Client: The target is Kunitz trypsin inhibitor 3 from Arabidopsis thaliana: ADATPSQVVLDIAGHPVQSNVQYYIIPAKIGTGGGLIPSNRNLSTQDLCLNLDIVQSSSPFVSGLPVTFSPLNTKVKHVQLSASLNLEFDSTVWLCPDSKVWRIDHSVQLRKSFVSIGGQKGKGNSWFQIQEDGDAYKLMYCPISSIVACINVSLEIDDHGVRRLVLSTDQSFVVKFQKAYDSNSNCNLKSNSRMFLFL

The starting binder is this nanobody, with both chains numbered sequentially: QLQLVESGGGLVQAGGSMRLSCAASGTIIDYEMGWHRQAPGKQRELVARIIFDFGAADDSVKGRFTISRDNTKNTVYLQMNSLKVEDTAVYYCAAISIDWSYGGGKPFDYWGQGTQVTVSS

Modelled complex:
Amino acid sequence: ADATPSQVVLDIAGHPVQSNVQYYIIPAKIGTGGGLIPSNRNLSTQDLCLNLDIVQSSSPFVSGLPVTFSPLNTKVKHVQLSASLNLEFDSTVWLCPDSKVWRIDHSVQLRKSFVSIGGQKGKGNSWFQIQEDGDAYKLMYCPISSIVACINVSLEIDDHGVRRLVLSTDQSFVVKFQKAYDSNSNCNLKSNSRMFLFL
Amino acid sequence: QLQLVESGGGLVQAGGSMRLSCAASGTIIDYEMGWHRQAPGKQRELVARIIFDFGAADDSVKGRFTISRDNTKNTVYLQMNSLKVEDTAVYYCAAISIDWSYGGGKPFDYWGQGTQVTVSS
Repeated sequence: ADATPSQVVLDIAGHPVQSNVQYYIIPAKIGTGGGLIPSNRNLSTQDLCLNLDIVQSSSPFVSGLPVTFSPLNTKVKHVQLSASLNLEFDSTVWLCPDSKVWRIDHSVQLRKSFVSIGGQKGKGNSWFQIQEDGDAYKLMYCPISSIVACINVSLEIDDHGVRRLVLSTDQSFVVKFQKAYDSNSNCNLKSNSRMFLFL
Repeated sequence: QLQLVESGGGLVQAGGSMRLSCAASGTIIDYEMGWHRQAPGKQRELVARIIFDFGAADDSVKGRFTISRDNTKNTVYLQMNSLKVEDTAVYYCAAISIDWSYGGGKPFDYWGQGTQVTVSS
């Protein structure tokens, strides 16, 4: 295994981030909001499952949903810097039929590339990387085709004050990783579309 | 199957400007689009690429060429400024599916027929 410390992503406790283990993604700067959750693109919709994007909670006391990282190289046990991976919200409490795998969903009307759920591992719109940003990290969209440069994931506040994850060339969302203890929900990657009673 | 048709090429004086267009037969939102060029006796080379609304030009034409797209018209543009004689080439529009799965063979590319750009001194 290639586990040199200089090439791995570290959590807030200084330990290597583990592949397929649950972590909260939190802002690196204290007081700049909380963790990540899905939210409808159109807040006026009656369909709670319609166009679920990834947003940052405005409350620093909300850790968001736990995320697992699945590297392209399935034999790697630790998440490595600049290595291709899929992200997925990993919660047993899920009301919607869509998968929880992160993807890019580009809106022609809004001229924005949203980070959303409903992806599929291995698809070109679902490949991300983690890179260093000072003493913290940033997320980047990096399609496997290798003819497109990576693009930062950043935050943009919409007309309703919602902090949405979008692609940007100018700004990045700077994050740290906090290991989720006492897994508060079962990881059910094989049953992403199942509905659960606890929501 | 996506079909690509370039237009806008022709003769232009050095120092001039020209805009190439690439009309696609269907939606291009799920494609990375690009412009390539091939000068006589040389290999085809990348000029510029765009995914969603994020474009980049190759270093050889950086600052002079700009790629853009209009997803509602399924059209990609190449704005070429400060043209030089060495920019003379056949320019090709190309598309690569963003949804291409890793680990397989080479992804299928779609190419236009090309449009000639000739820069005279």

Consultant: All structures and binding effects here are inferred by computation, not observed in experiments.

Client: What happens to binding if we go with D99Y/Y102P in the binder's CDR3?

Consultant: Predicted binding is roughly unchanged. Asp99 only grazes the target loop from Lys123 to Asn125, whereas Tyr99 rests against Asn125. Pro102 keeps the old tyrosine's contacts with target Leu72 and Ile144 and adds Trp127. Elsewhere, hydrogen bonds form to target Ser145 and Ser146, but binder Ile51 leaves target Val148. The starting sequence remains the template, the best design so far.

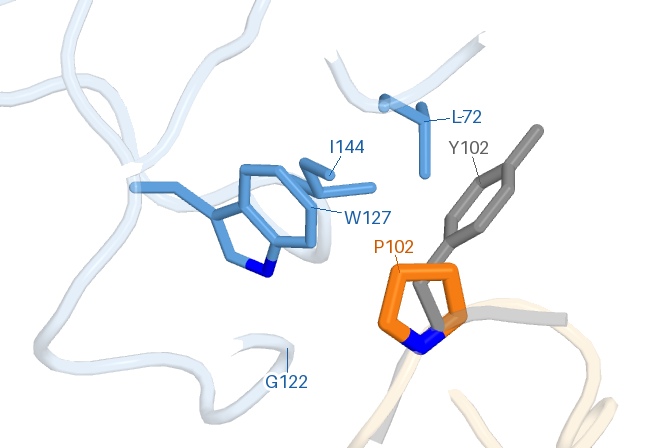
Y102P beside target Leu72, Trp127 and Ile144, with the old side chain gray, the new one orange and target residues blue. In every panel, a dashed line is a polar contact in that particular model; the discussion ignores those that don't recur across predictions.

Client: Compare the R49W design with the template: which binds more tightly?

Consultant: Neither; they look equivalent in the predictions. In CDR2, Arg49 hydrogen-bonds to the backbone of target Ile147. Tryptophan gives up that bond and lies against target Val148 and Ala149, so nonpolar contact may compensate for the lost polar one. Arg49 stays.

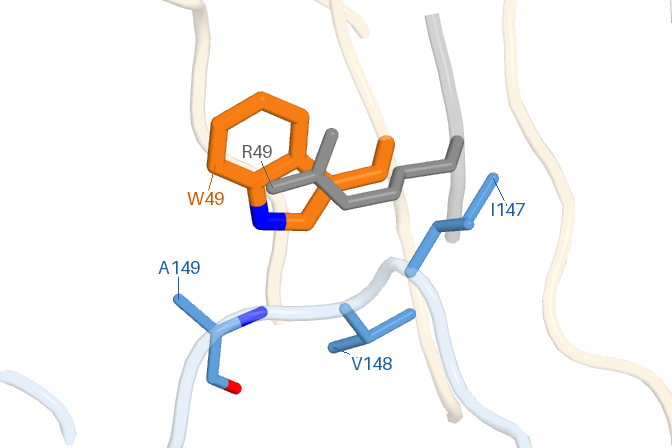
R49W with target Ile147, Val148 and Ala149.

Client: Does I98V retain, exceed or fall short of the template's binding?

Consultant: It is predicted to retain it. Ile98 in CDR3 leans on target Asn125, while the shorter valine makes a backbone-to-backbone hydrogen bond with that residue. Isoleucine's extra carbon seems dispensable, but the substitution is not carried forward.

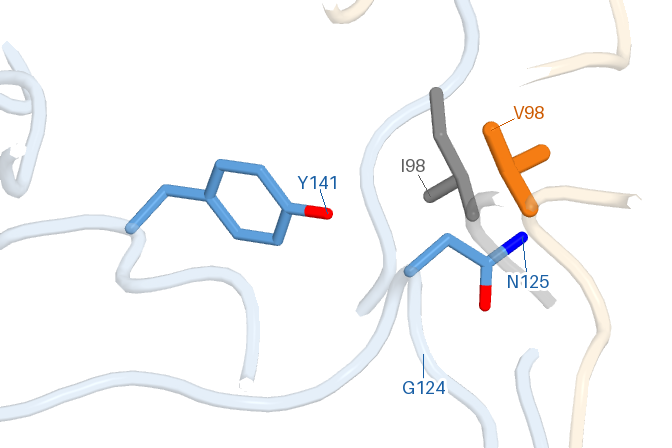
I98V with target Gly124, Asn125 and Tyr141.

Client: What would you expect S97N/W100I to do to binding strength?

Consultant: Probably nothing. Neither serine nor asparagine at CDR3 position 97 makes a lasting target contact. Binder Trp100 sits against target Ile144, whereas Ile100 merely brushes target Gly122 to Gly124. That suggests the large ring is not essential, though other contacts also shift. The template stands.

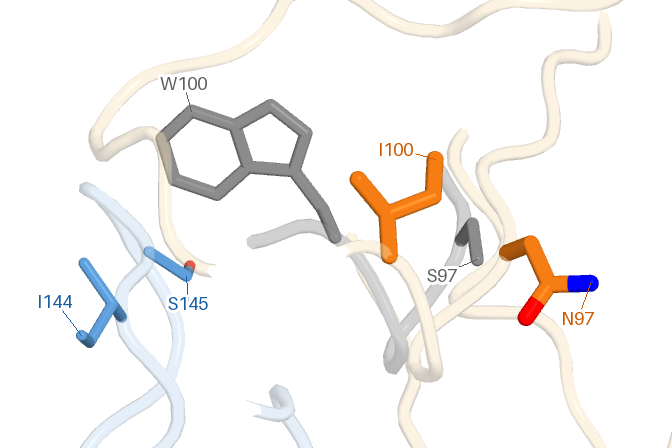
S97N/W100I with target Ile144 and Ser145.

Client: Describe the change in predicted affinity from Y102L.

Consultant: It holds steady. Leucine at this CDR3 position still touches target Leu72 but exchanges Ile144 for Trp127. Together with the earlier proline design, this implies that the hydrophobic patch does not specifically need tyrosine's ring or hydroxyl. Tyr102 remains.

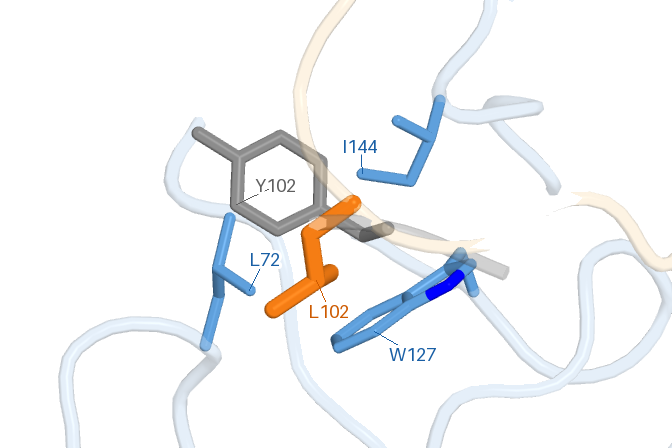
Y102L with target Leu72, Trp127 and Ile144.

Client: What happens if we go with E32I?

Consultant: Predicted binding improves. Glu32 in CDR1 lies against target Ile147 and Val148, whose side chains offer its charge no partner. Isoleucine keeps the Val148 contact, and binder Phe108 now meets target Ile147. The likely benefit is that a nonpolar side chain covers this surface without the cost of stripping water from a carboxylate. This design becomes the template.

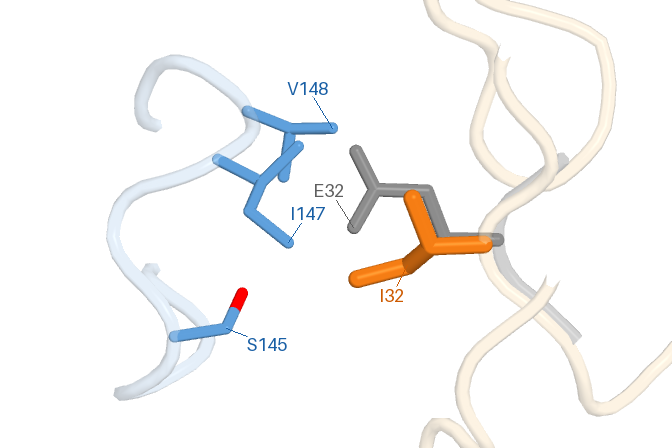
E32I with target Ser145, Ile147 and Val148.

Client: Which binds more tightly, I32R/I98H or the new template?

Consultant: The template, by a large predicted margin. Its Ile32 touches target Val148, and its Ile98 lies along target Gly124 and Asn125, with a backbone hydrogen bond to Gly124. The substituted binder cannot be placed reliably, so its contacts are unknown. Making both side chains more polar may be the trouble, but neither substitution can be blamed individually. Both are dropped.

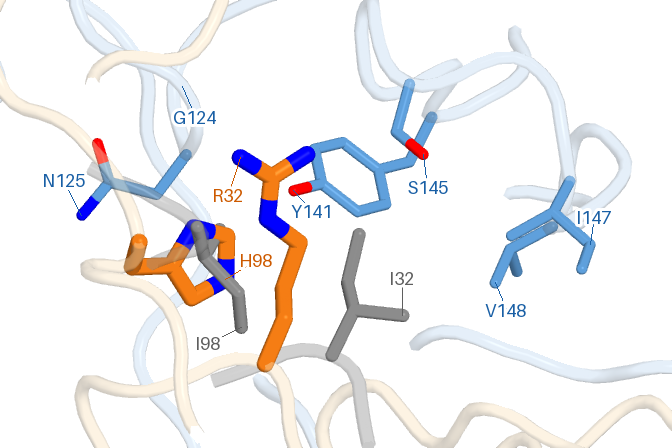
I32R/I98H with target Gly124, Asn125, Ile147 and Val148.

Client: Does D99A match, exceed or fall short of the template?

Consultant: Its computed binding falls short. Asp99 in CDR3 only skims target Lys123, Gly124 and Asn125, and alanine still skims the first two, so direct contacts explain little. Removing a negative charge near Lys123 could matter, as could binder Arg49 no longer resting against target Ile147. The earlier design containing Tyr99 did hold level, so the charge may not always be needed. Asp99 is kept.

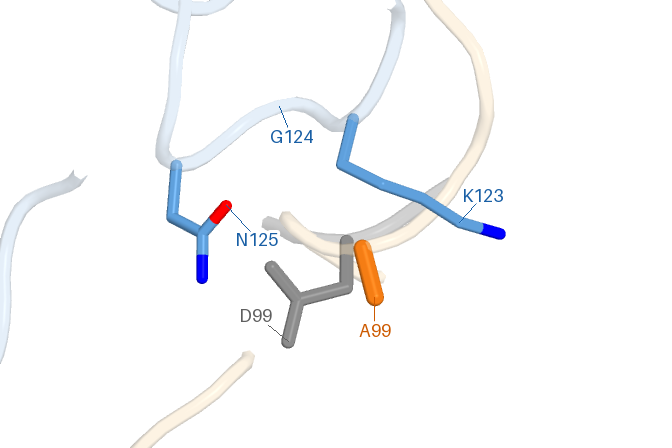
D99A with target Lys123, Gly124 and Asn125.

Client: What would you expect from I32E/I96V?

Consultant: I would expect weaker binding. The restored Glu32 hydrogen-bonds to target Ser146 but again brings a charge beside Val148. In CDR3, shortening Ile96 removes a faint contact with target Ile147, and binder Phe108 loses that residue too. This fits a preference for isoleucine at 32, although the valine may share the responsibility. The template is unchanged.

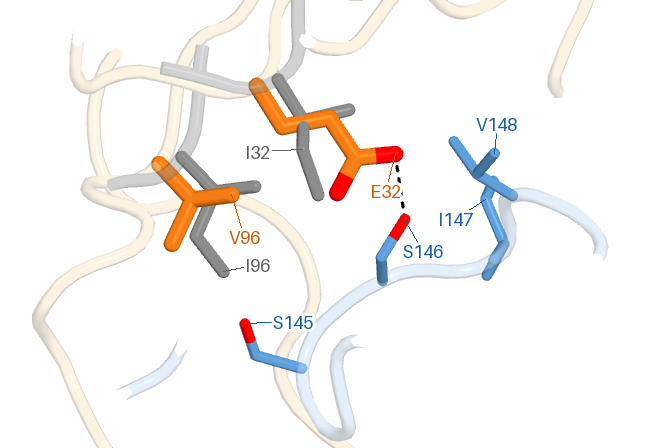
I32E/I96V with target Ser145, Ser146, Ile147 and Val148.

Client: How does predicted affinity respond to F52Q?

Consultant: It falls steeply. Phe52 in CDR2 nestles among target Ile104, His106, Tyr141 and Leu167, a largely hydrophobic and aromatic surface on the strands. With glutamine, no dependable arrangement of the complex emerges. A flexible polar amide presumably cannot replace the ring there, which points to Phe52 as an anchor. It stays.

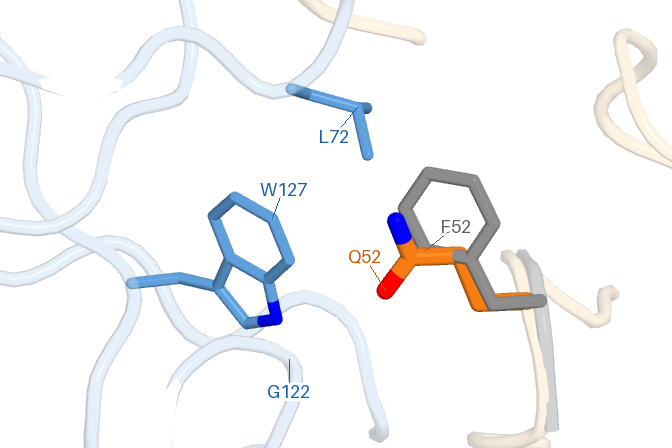
F52Q, with the old binder overlaid on the new pose, beside target Leu72, Gly122 and Trp127.

Client: And what happens with F52W?

Consultant: Nothing really; modelled binding is about the same. Tryptophan reaches the same target residues: Ile104, His106, Tyr141 and Leu167. Set beside the glutamine result, this suggests that the site favors a hydrophobic ring but gains nothing from a bigger one. The template keeps phenylalanine.

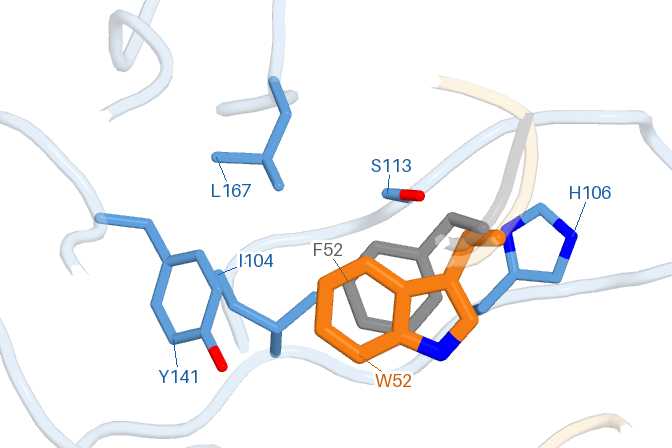
F52W with target Ile104, His106, Tyr141 and Leu167.

Client: Compare W100E/K106L with the template: which binds more tightly?

Consultant: The W100E/K106L design, according to the predictions. Binder Trp100 was touching target Ile144, while Glu100 has no persistent partner. Binder position 106, also in CDR3, has none as either lysine or leucine. The contacts do not explain the gain. An effect on loop shape is conceivable, but neither substitution can take the credit alone. Both enter the template.

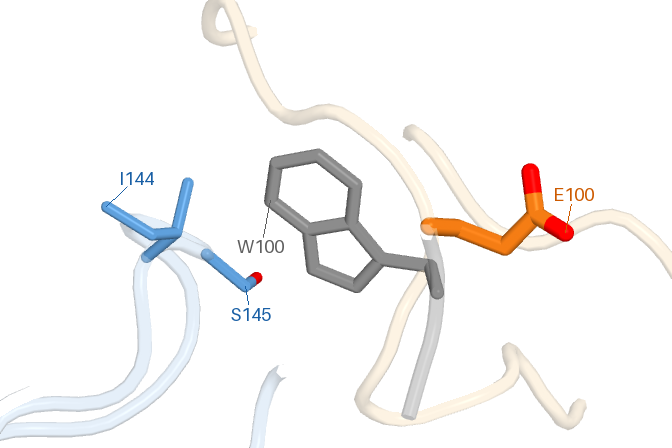
W100E with target Ile144 and Ser145.

Client: Does F54Y retain, exceed or fall short of that template's binding?

Consultant: It retains it in the model. Either ring at this CDR2 position lies against target Ile151, Leu167 and Thr169, and tyrosine adds a hydrogen bond to the Leu167 backbone. That bond may only repay the cost of taking a hydroxyl out of water. Phe54 is kept.

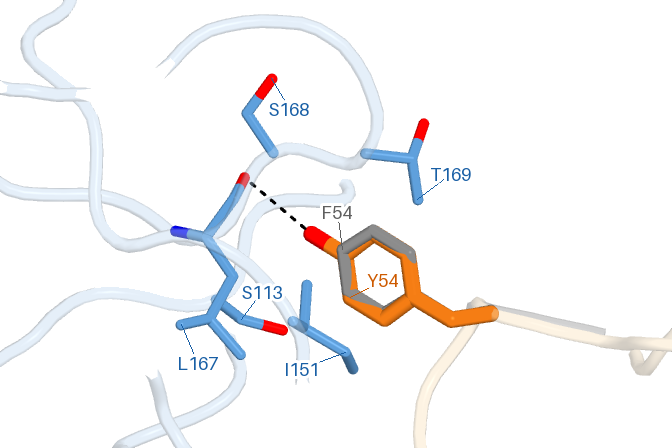
F54Y with target Ile151, Leu167, Ser168 and Thr169.

Client: What would you expect I98V to do on this template?

Consultant: Probably nothing to predicted binding, as before. Ile98 contacts target Gly124, while valine bonds to it backbone to backbone and touches Asn125. Meanwhile, binder Asp99 moves its hydrogen bond from target Gly124 to Asn125. CDR3 appears to trade comparable interactions along this loop, and Ile98 stays.

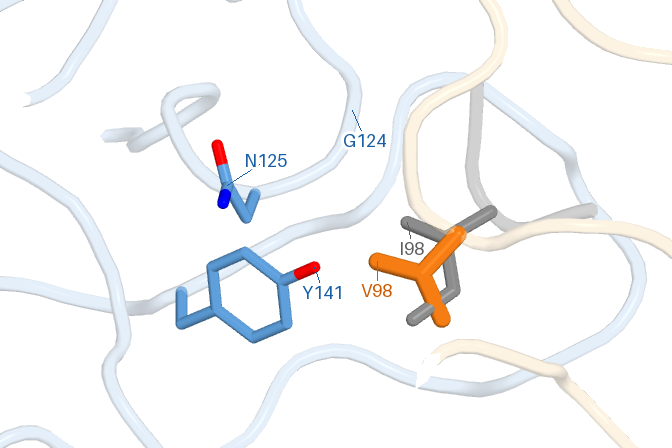
I98V with target Gly124, Asn125 and Tyr141.

Client: Describe the change in predicted affinity from S101R.

Consultant: It rises slightly. Ser101 in CDR3 has no stable target contact, but the longer arginine reaches target Ile144. No salt bridge appears for it, so the benefit may come from its hydrocarbon stem lying against the isoleucine. Binder Ile98 also picks up target Asn125. Arg101 joins the template.

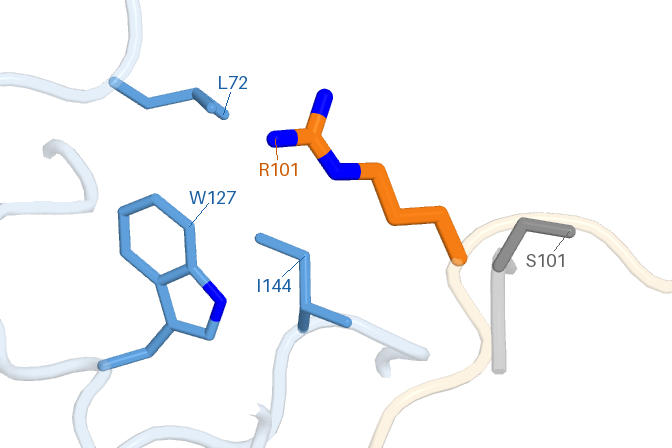
S101R with target Leu72, Trp127 and Ile144.

Client: What happens if we now go with I32E alone?

Consultant: Predicted binding gets much weaker. Where Ile32 sat against target Val148, glutamate only grazes Ser145 and Val148, and the binder shifts on the target. Binder Arg49 loses its hydrogen bond to the target Ile147 backbone, along with its contacts to Ile147 and Val148. With the substitution isolated, the case is stronger that a carboxylate suits this hydrophobic loop poorly. Ile32 remains.

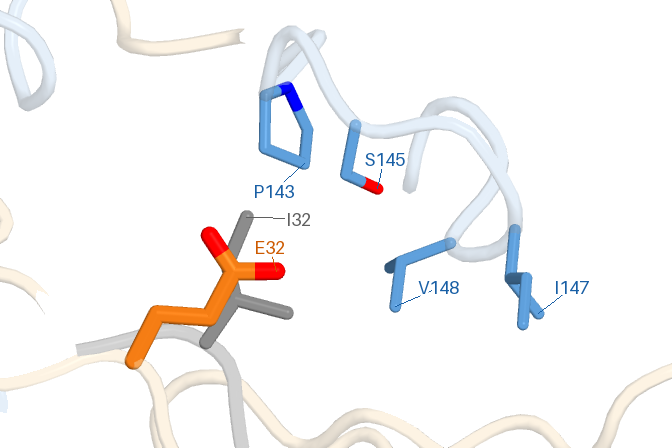
I32E with target Pro143, Ser145, Ile147 and Val148.

Client: Between D53Y and the template, which binds more tightly?

Consultant: Neither; their predicted binding is similar. Asp53 in CDR2 touches target His106, whereas tyrosine lies against target Arg111. Binder Arg69 gains a backbone hydrogen bond with Arg111, but binder Ile51 loses target Tyr141 and binder Asn71 loses target Val108. These and other shifts seem to cancel, so Asp53 stays.

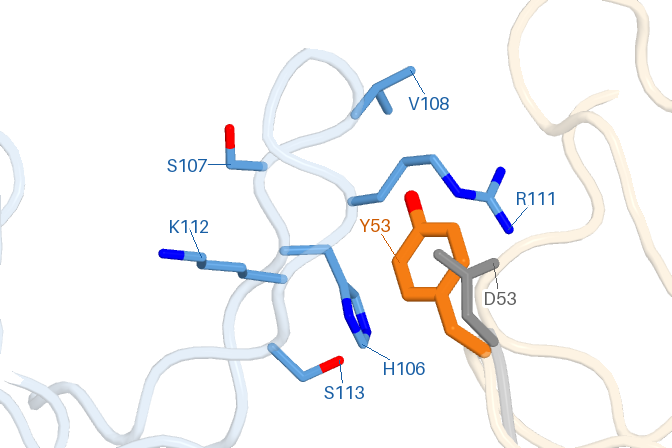
D53Y with target His106, Val108 and Arg111.

Client: Which design is best overall?

Consultant: The one carrying E32I/W100E/S101R/K106L. It is predicted to bind far better than the starting nanobody, with moderate confidence in the modelled interface. Its sequence is: QLQLVESGGGLVQAGGSMRLSCAASGTIIDYIMGWHRQAPGKQRELVARIIFDFGAADDSVKGRFTISRDNTKNTVYLQMNSLKVEDTAVYYCAAISIDERYGGGLPFDYWGQGTQVTVSS

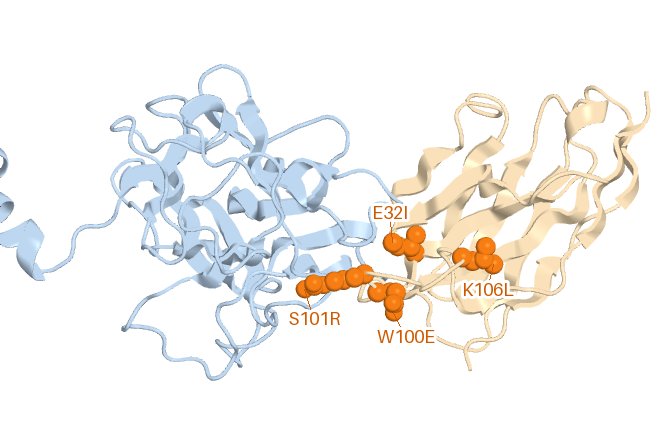
The final complex, with the target pale blue, the binder pale orange and side chains that differ from the start as orange spheres.

Client: So what does this target want from a binder?

Consultant: The predictions favor nonpolar coverage of two areas. On the target's strands, binder position 52 wants an aromatic ring, phenylalanine or tryptophan, against Ile104, His106, Tyr141 and Leu167. Beside it, phenylalanine or tyrosine at binder position 54 covers target Ile151, Leu167 and Thr169.

On the target loop from Pro143 to Val148, they favor isoleucine at binder position 32, with binder Arg49, Ile51, Pro107 and Phe108 also lining the loop. Binder Arg101 adds a slight benefit and reaches target Ile144.

Elsewhere in CDR3, position 98 accepts isoleucine or valine. Asp99 is preferred to alanine and forms a salt bridge with target Lys123 in the final model. Binder Glu100 and Leu106 are favored as a pair, for reasons the contacts leave open.

The predictions argue against glutamine at 52, glutamate at 32 and the I32R/I98H combination. They also caution against assuming that a larger ring or an extra hydrogen bond will tighten binding.